The target is an SCP2 domain-containing protein from Myxococcota.

Target sequence: MPDPKTDFEKNLPEKISSDPDNAKSIDAVFLFKISGDEGGTWTVNCKDDPGVKEGESGDPDCTLELTSEDWQTISDNPSSAMQLYFQGKLKVSGDAMKATKLQQLLG

Starting antibody Fv, numbered sequentially along each chain: VH: QVQLQQSGGGLVQPGGSMKIFCAASGFTNNALLWDWVRQSPEKGLEWVAEIQLGIRGTETYYAESVKGRFTITRDDSKSRMSLQMNSLRAEDTGIYYCSGRTPEGSYWGQGTTVTVSS VL: DIQLTQTPLSLPVSLGDQASISCRSSQSLVFDNGVTLLHWYLQKPGQSPKLLIYKVSNRASGVPDRFSGSGSGTDFTLKISSVEAEDLGVYFCSQTYSLWTFGGGTKLEIK

Predicted structure:
Amino acid sequence: MPDPKTDFEKNLPEKISSDPDNAKSIDAVFLFKISGDEGGTWTVNCKDDPGVKEGESGDPDCTLELTSEDWQTISDNPSSAMQLYFQGKLKVSGDAMKATKLQQLLG
Amino acid sequence: QVQLQQSGGGLVQPGGSMKIFCAASGFTNNALLWDWVRQSPEKGLEWVAEIQLGIRGTETYYAESVKGRFTITRDDSKSRMSLQMNSLRAEDTGIYYCSGRTPEGSYWGQGTTVTVSS
Amino acid sequence: DIQLTQTPLSLPVSLGDQASISCRSSQSLVFDNGVTLLHWYLQKPGQSPKLLIYKVSNRASGVPDRFSGSGSGTDFTLKISSVEAEDLGVYFCSQTYSLWTFGGGTKLEIK
Repeated sequence: MPDPKTDFEKNLPEKISSDPDNAKSIDAVFLFKISGDEGGTWTVNCKDDPGVKEGESGDPDCTLELTSEDWQTISDNPSSAMQLYFQGKLKVSGDAMKATKLQQLLG
Repeated sequence: QVQLQQSGGGLVQPGGSMKIFCAASGFTNNALLWDWVRQSPEKGLEWVAEIQLGIRGTETYYAESVKGRFTITRDDSKSRMSLQMNSLRAEDTGIYYCSGRTPEGSYWGQGTTVTVSS
Repeated sequence: DIQLTQTPLSLPVSLGDQASISCRSSQSLVFDNGVTLLHWYLQKPGQSPKLLIYKVSNRASGVPDRFSGSGSGTDFTLKISSVEAEDLGVYFCSQTYSLWTFGGGTKLEIK
């Protein structure tokens, strides 16, 4: 799986632009804070302005924080997300149930 | 205050099928991991099935003793979870609890009895 | 599957006594970041299990401070500093390091 920078700057914007109504159906704005190699901060708008912007913008409904290594671990093995969540390595704040809809874009 | 209300259960013959339900009342939407756990005098508390609502997909897991016979599903629009139980055996008899889990807590239903007997 | 072995199976006490319950895991429950996924539940008569202690030593909401948990690796202990009538029931340890499993239970009862 690609690193976070490739995912947020290429793969996810292409997925959203190819089907903006699918992204809008999520009806939330997400803030991702990815630390470590190829990390960064990105805002994923799945609401009124579908797309990905670098940095924090708008009022996010849900914030996800994890390391670049853990991002790749989840990408390689989706079942690892719950263990990382309960270990505190994946931090989810705000409306956690909105985050489950991200599988429409990431899955 | 979070309450889980269970329904279904009762007496069923060996080889039969049954579906049991767990519904949230109040606010329970923050639990991303949902389980069925059963209890019997012979085996105590025994985990049965789990559904995980993840950001890259929904995952389901089953105890070896029920794999292929039981199916867990979740209807997010109704905040309801169900367990379809097929090819039931006497050893499936017990009190079935649903549970929702967070990193610092758990919510449990009141239990429903499933009895598999001739 | 990870086996959890509780001792004792039955623990008769007088009110006000200290009680101590042990749980041993068949393998380590600690991740590389130090998080240990060993928990304690109380099941009072006629009720569903209720979480008491999560991650070895953290009390769940509303749990009185007479309950404490300790341990590391494979050996864990739940202590009740002064038993009250409301503490009677069956105590289970459980782990979520792998597929969820439970200990066999320890019945806390009046002598």

All structures and changes in binding described here come from computation, not measurement.

## Design 1: VH P103L

Q: What happens when VH P103L puts leucine in place of a CDR-H3 proline?

A: Predicted affinity is far lower, so the starting design remains the reference. The proline rests against target Y85 and F86, whereas the leucine variant cannot be placed reliably on the target. Proline's compact ring may both fit these aromatic side chains and hold the loop in shape.

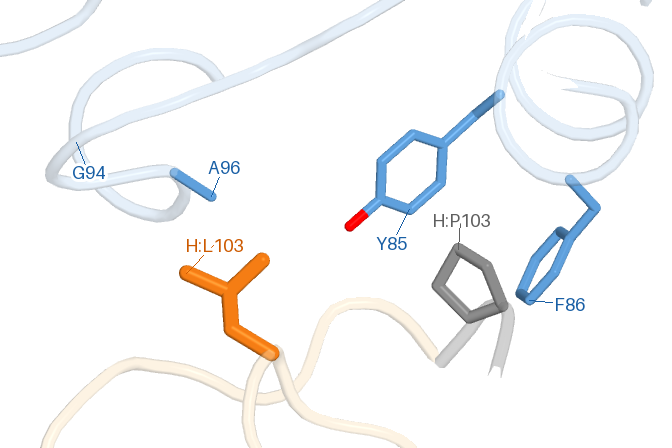
VH P103L is overlaid on the reference pose near target Y85 and F86, with the old side chain gray, the new one orange and target residues blue. In every panel, a dashed line is a polar contact in that particular model; the text follows the consensus of the predictions, so the two can differ.

## Design 2: VL F31T

Q: How does VL F31T, a change from phenylalanine to threonine in CDR-L1, fare?

A: It brings a large predicted loss and is dropped. The phenylalanine lies against target Q87, and with threonine the binding arrangement becomes uncertain. A small polar side chain probably cannot replace the ring's broad packing surface.

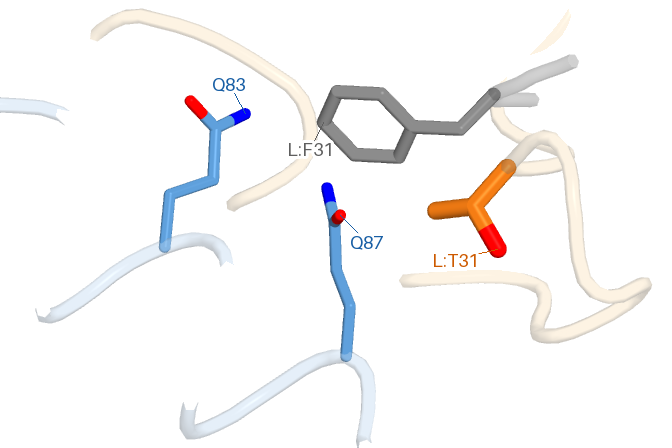
VL F31T is shown beside target Q83 and Q87.

## Design 3: VH L33V

Q: VH L33V shortens a hydrophobic side chain in CDR-H1. What follows?

A: The mutation is computed to be favorable, and this design becomes the reference. Valine keeps leucine's packing against target M82 and F86, while nearby VH N29 gains contact with target M97. The shorter, branched side chain may let the loop settle more comfortably while still covering this nonpolar patch.

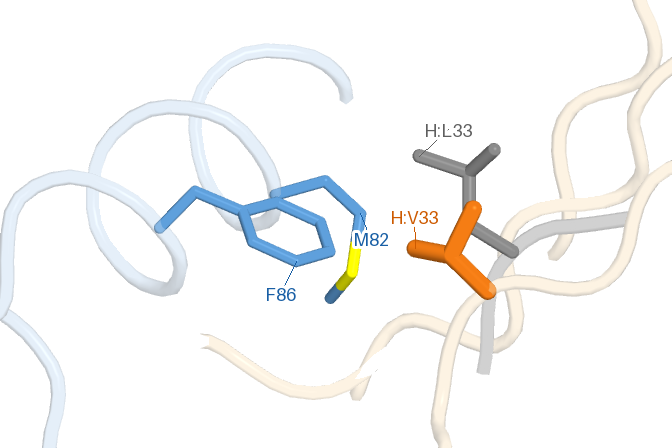
VH L33V is shown with target M82 and F86.

## Design 4: VH N30S/T102D

Q: What does VH N30S/T102D do, with serine in CDR-H1 and aspartate in CDR-H3?

A: Predicted affinity is lower, and neither mutation is kept. The backbone hydrogen bond from VH N30 to target Y85 disappears, and serine finds no lasting contact. Aspartate, like threonine, only grazes target Y85 and F86. The binder also shifts: despite some new packing, VH L53 leaves target T100, and VH I55 loses target L64 and its backbone bond with target Q103. Neither mutation can be blamed alone.

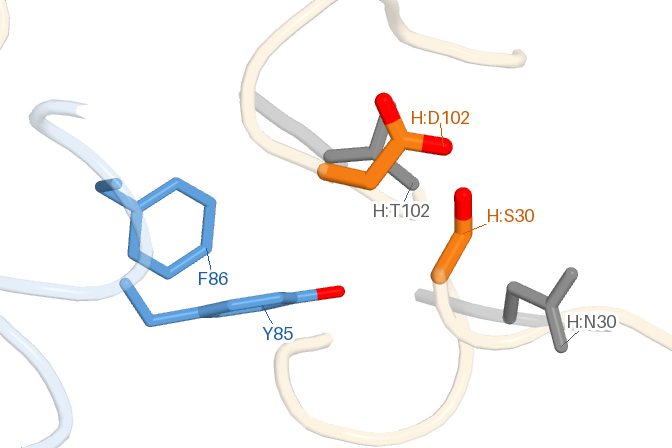
VH N30S/T102D is shown near target Y85 and F86, with the reference binder overlaid on the new pose.

## Design 5: VH N30G/VL N33D

Q: How does VH N30G/VL N33D, replacing asparagines in CDR-H1 and CDR-L1, compare with the reference?

A: The pair is computed to be strongly unfavorable and is discarded. Glycine retains the backbone hydrogen bond to target Y85 and adds one to the backbone of target G94. VL residue 33 trades packing against target K89 for packing and hydrogen bonding with target Q87. Other contacts appear, but packing against target M97, I74 and S79 is reduced. These mixed changes do not explain the size of the effect or single out either mutation.

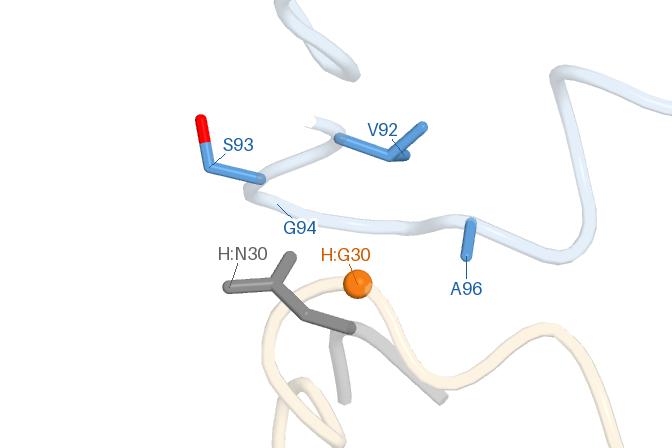
VH N30G is shown near target V92, S93, G94 and A96, with the reference binder overlaid on the new pose.

## Design 6: VH L53Y/R101V

Q: VH L53Y/R101V enlarges a CDR-H2 residue and shrinks one in CDR-H3. What is the result?

A: A large predicted loss leaves the reference unchanged. VH L53 had packed against target M97 and T100, and VH R101 against target F86, but the variant yields no trustworthy complex. Tyrosine might crowd its site, or valine might lack arginine's reach; the paired change cannot separate these possibilities.

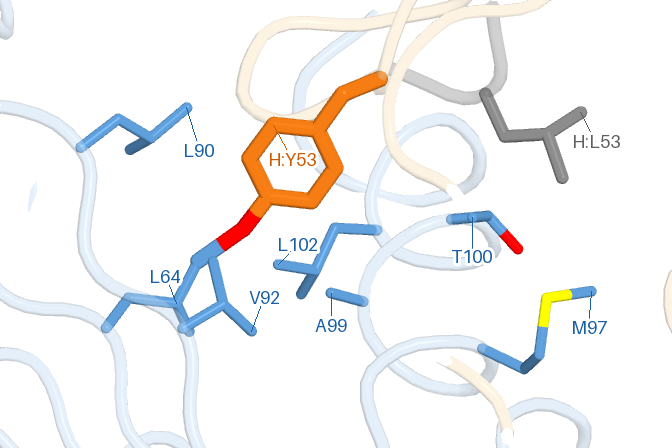
VH L53Y is shown among target residues including L64, V92, M97 and T100.

## Design 7: VH N30R

Q: What is the effect of VH N30R, which adds a positive charge to CDR-H1?

A: Predicted affinity is essentially unchanged, and the reference keeps asparagine. Its backbone hydrogen bond to target Y85 gives way to glancing contact between arginine and target Y85 and A96. This suggests that the bond is dispensable and that the added charge finds little to engage.

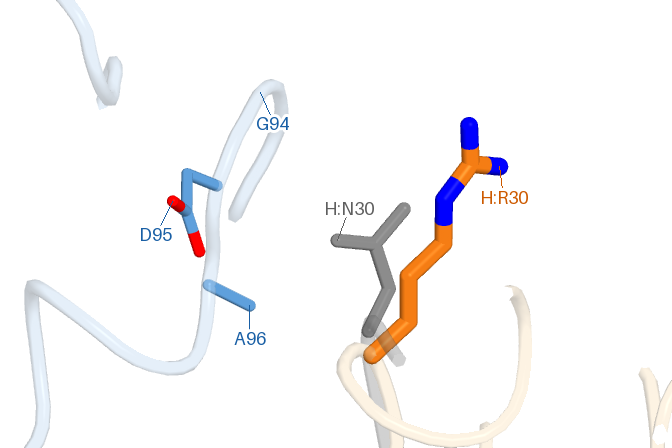
VH N30R is shown beside target G94, D95 and A96.

## Design 8: VH T102V/VL V35A

Q: What comes of VH T102V/VL V35A, which removes a CDR-H3 hydroxyl and trims a CDR-L1 side chain?

A: The combination is computed to be unfavorable and is not kept. Local contacts change little: VH residue 102 still skims target Y85 and F86, and VL residue 35 still meets target Q87. Farther away, some contacts form while VH N29, L53 and I55 lose packing against target M97, T100 and L64, respectively. That rearrangement may be the cost, though either mutation could cause it.

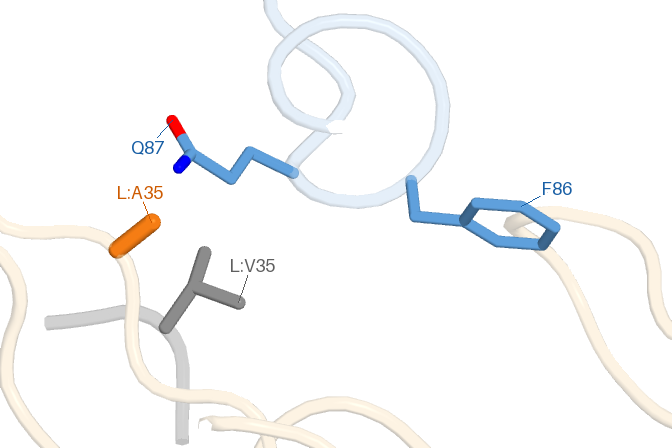
VL V35A is shown with target F86 and Q87.

## Design 9: VL F31Q

Q: How does glutamine serve in CDR-L1, in VL F31Q?

A: Predicted affinity is much lower, so phenylalanine stays. In the current reference its ring lies against target Q83 and Q87; with glutamine, no dependable binding geometry emerges. Together with the threonine result, this suggests that the site favors a flat, nonpolar face over a hydrogen-bonding side chain.

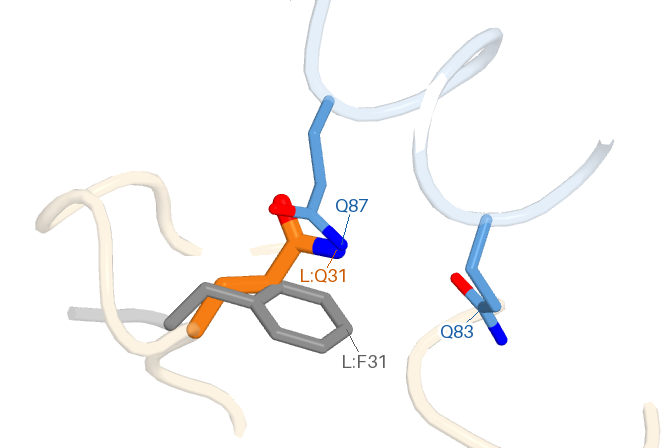
VL F31Q is overlaid on the reference pose beside target Q83 and Q87.

## Design 10: VH P103G

Q: What happens when VH P103G removes the proline ring from CDR-H3?

A: The result is a predicted loss, and proline is retained. Packing against target Y85 and F86 dwindles to a light touch. Glycine offers less surface and more backbone freedom. Since the larger leucine is also disfavored, proline's particular shape and rigidity probably matter.

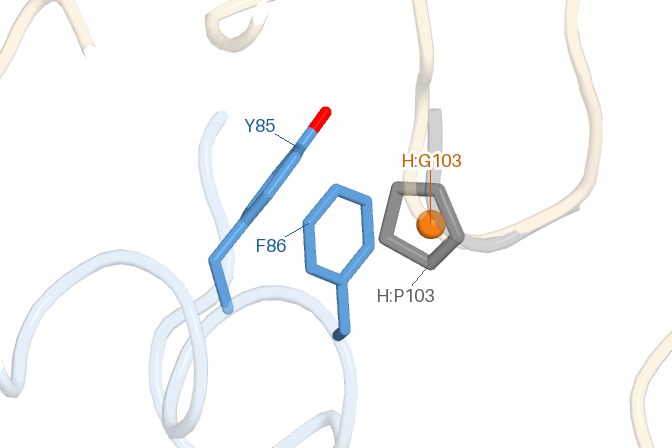
VH P103G is shown with target Y85 and F86.

## Design 11: VL N33F

Q: VL N33F exchanges a CDR-L1 amide for an aromatic ring. How does it fare?

A: It is computed to be highly unfavorable, and the reference stands. Asparagine sits against target K89, while the variant's placement is too uncertain to assign contacts. A small, neutral polar residue may suit this loop position, which would also fit the earlier paired design containing aspartate.

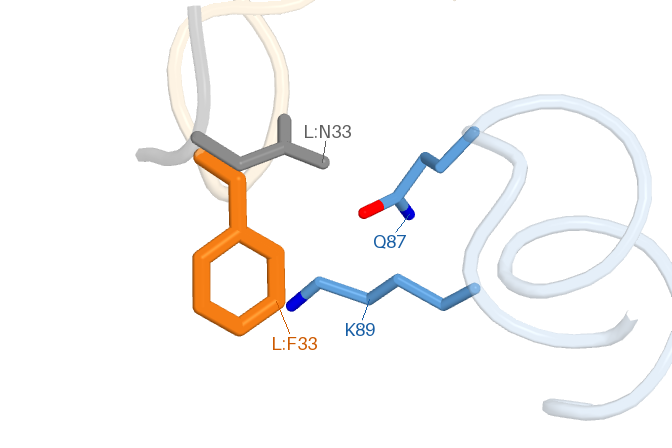
VL N33F is overlaid on the reference pose near target Q87 and K89.

## Design 12: VH R56M

Q: What does VH R56M, from arginine to methionine in CDR-H2, do to binding?

A: Predicted affinity is lower, so arginine remains. It forms a salt bridge with target D7, hydrogen bonds to target S75 and the backbone of target L106, and packs against target I74, S75, P78 and L106. Methionine preserves most of the packing but none of those polar bonds. The site appears to reward a charged tip as well as a long chain.

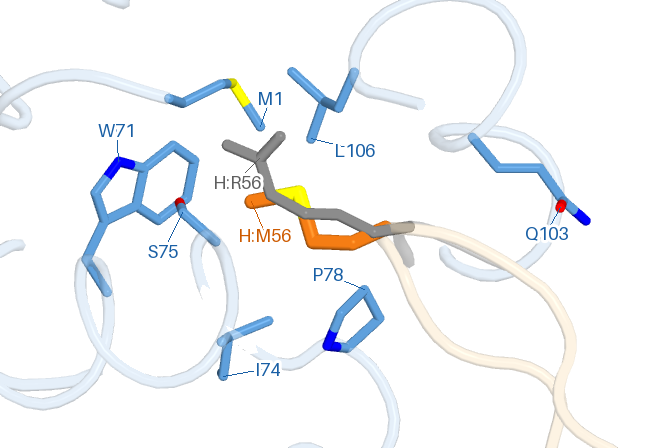
VH R56M is shown among target residues including I74, S75, P78 and L106.

## Design 13: VL T96L

Q: What follows from VL T96L, which places leucine in CDR-L3?

A: This mutation gives a predicted loss and is set aside. Threonine has no persistent target contact in the reference, and leucine only brushes target Q83. VL K55 loses its hydrogen bond to the backbone of target F86, while VL N33 gains one to the backbone of target Q87. The effect may be indirect, as these contacts offer no clear explanation.

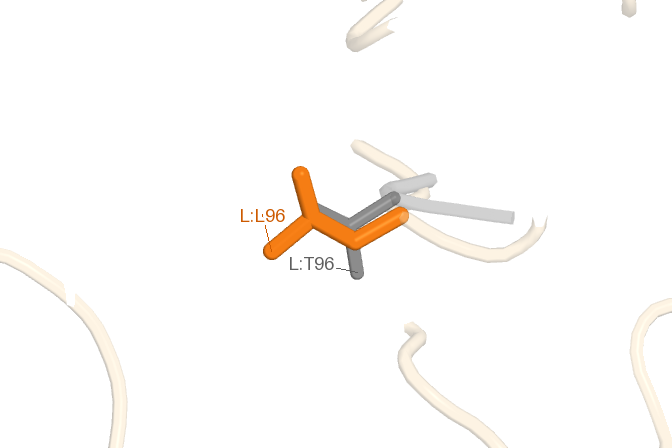
VL T96L is shown with no target residue near enough to be drawn.

## Design 14: VH G57I

Q: VH G57I gives a CDR-H2 glycine position a branched side chain. What is the outcome?

A: Predicted affinity is higher, making VH L33V/G57I the reference. Glycine had only marginal contact with target Q103, whereas isoleucine packs against target P78. VH E59 also gains a hydrogen bond to target S79, although VL N33 loses its packing against target K89. Covering the proline's nonpolar ring plausibly supplies the benefit.

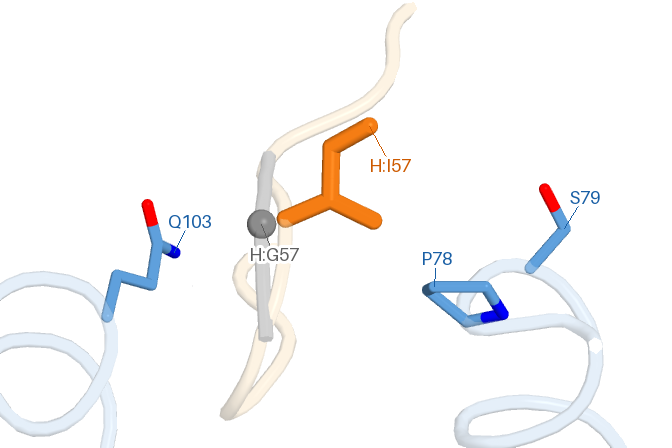
VH G57I is shown with target P78, S79 and Q103.

## Design 15: VH N30G/A31F

Q: How does VH N30G/A31F, a change to adjacent CDR-H1 residues, compare with the reference?

A: It yields a predicted gain, and both mutations join the reference. Glycine gives up asparagine's backbone hydrogen bond to target Y85 and only skims target A96 and M97. Alanine had grazed target Y85 and M97, but phenylalanine holds no steady contact. Elsewhere, VH I55 gains packing against target I74 and VH L53 loses it against target M97. Direct contacts do not explain the result; altered loop shape might, but neither mutation can take sole credit.

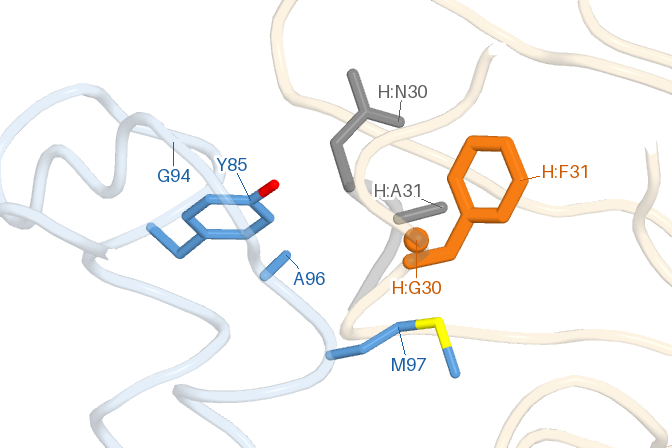
VH N30G/A31F is shown near target Y85, G94, A96 and M97.

## Design 16: VH T102E

Q: What is the effect of VH T102E, which puts glutamate in CDR-H3?

A: The change is computed to be unfavorable, so threonine stays. Both residues make only faint contact with target Y85 and F86. VL D32 gains a salt bridge with target K89, while VH N29 loses packing against target D95. Threonine may support the loop's shape, consistent with the aspartate and valine designs, although each of those carried another mutation.

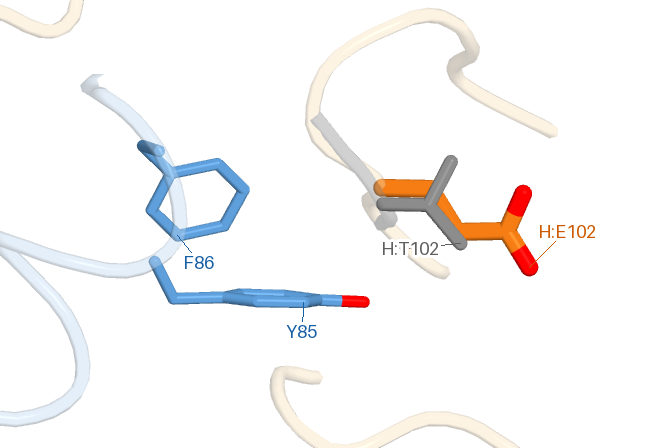
VH T102E is shown beside target Y85 and F86.

## What the target favors

The best design is VH N30G/A31F/L33V/G57I with VL unchanged. Its predicted affinity is far higher than the starting design's, and its interface is modelled with confidence.

Final sequence: VH: QVQLQQSGGGLVQPGGSMKIFCAASGFTNGFLVWDWVRQSPEKGLEWVAEIQLGIRITETYYAESVKGRFTITRDDSKSRMSLQMNSLRAEDTGIYYCSGRTPEGSYWGQGTTVTVSS VL: DIQLTQTPLSLPVSLGDQASISCRSSQSLVFDNGVTLLHWYLQKPGQSPKLLIYKVSNRASGVPDRFSGSGSGTDFTLKISSVEAEDLGVYFCSQTYSLWTFGGGTKLEIK

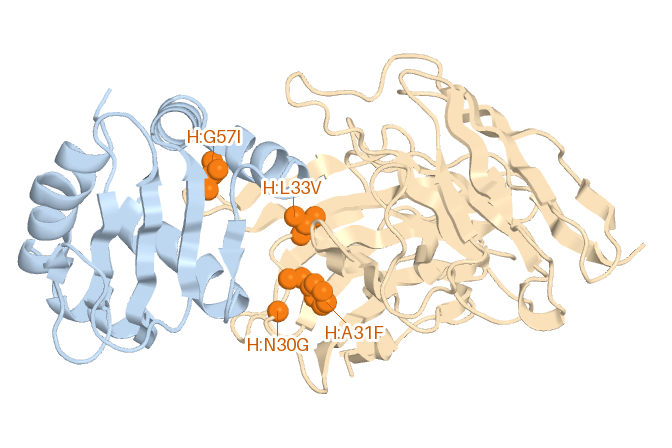
The whole final complex shows the target in pale blue and the binder in pale orange, with side chains that differ from the start as orange spheres.

The predictions favor compact nonpolar side chains against target M82, Y85 and F86, supplied by VH L32, V33 and P103, with the long VH R101 also resting on target F86. Next to this patch, they favor an aromatic ring at VL 31 against target Q87.

CDR-H2 carries another major part of the interface. Arginine at VH 56 combines packing with a salt bridge to target D7, isoleucine at VH 57 covers target P78, and the backbone of VH G54 and I55 hydrogen bonds to target Q103. In CDR-H1, VH N29 engages target G94 through M97. VH 30 tolerates some change, with glycine favored when paired with VH F31.

The predictions argue against polar replacements for VL F31, removing the proline at VH 103 or the charge at VH 56, and introducing phenylalanine at VL 33, leucine at VL 96 or glutamate at VH 102. The last two positions hardly meet the target, so even residues at the edge of this interface need to be changed with care.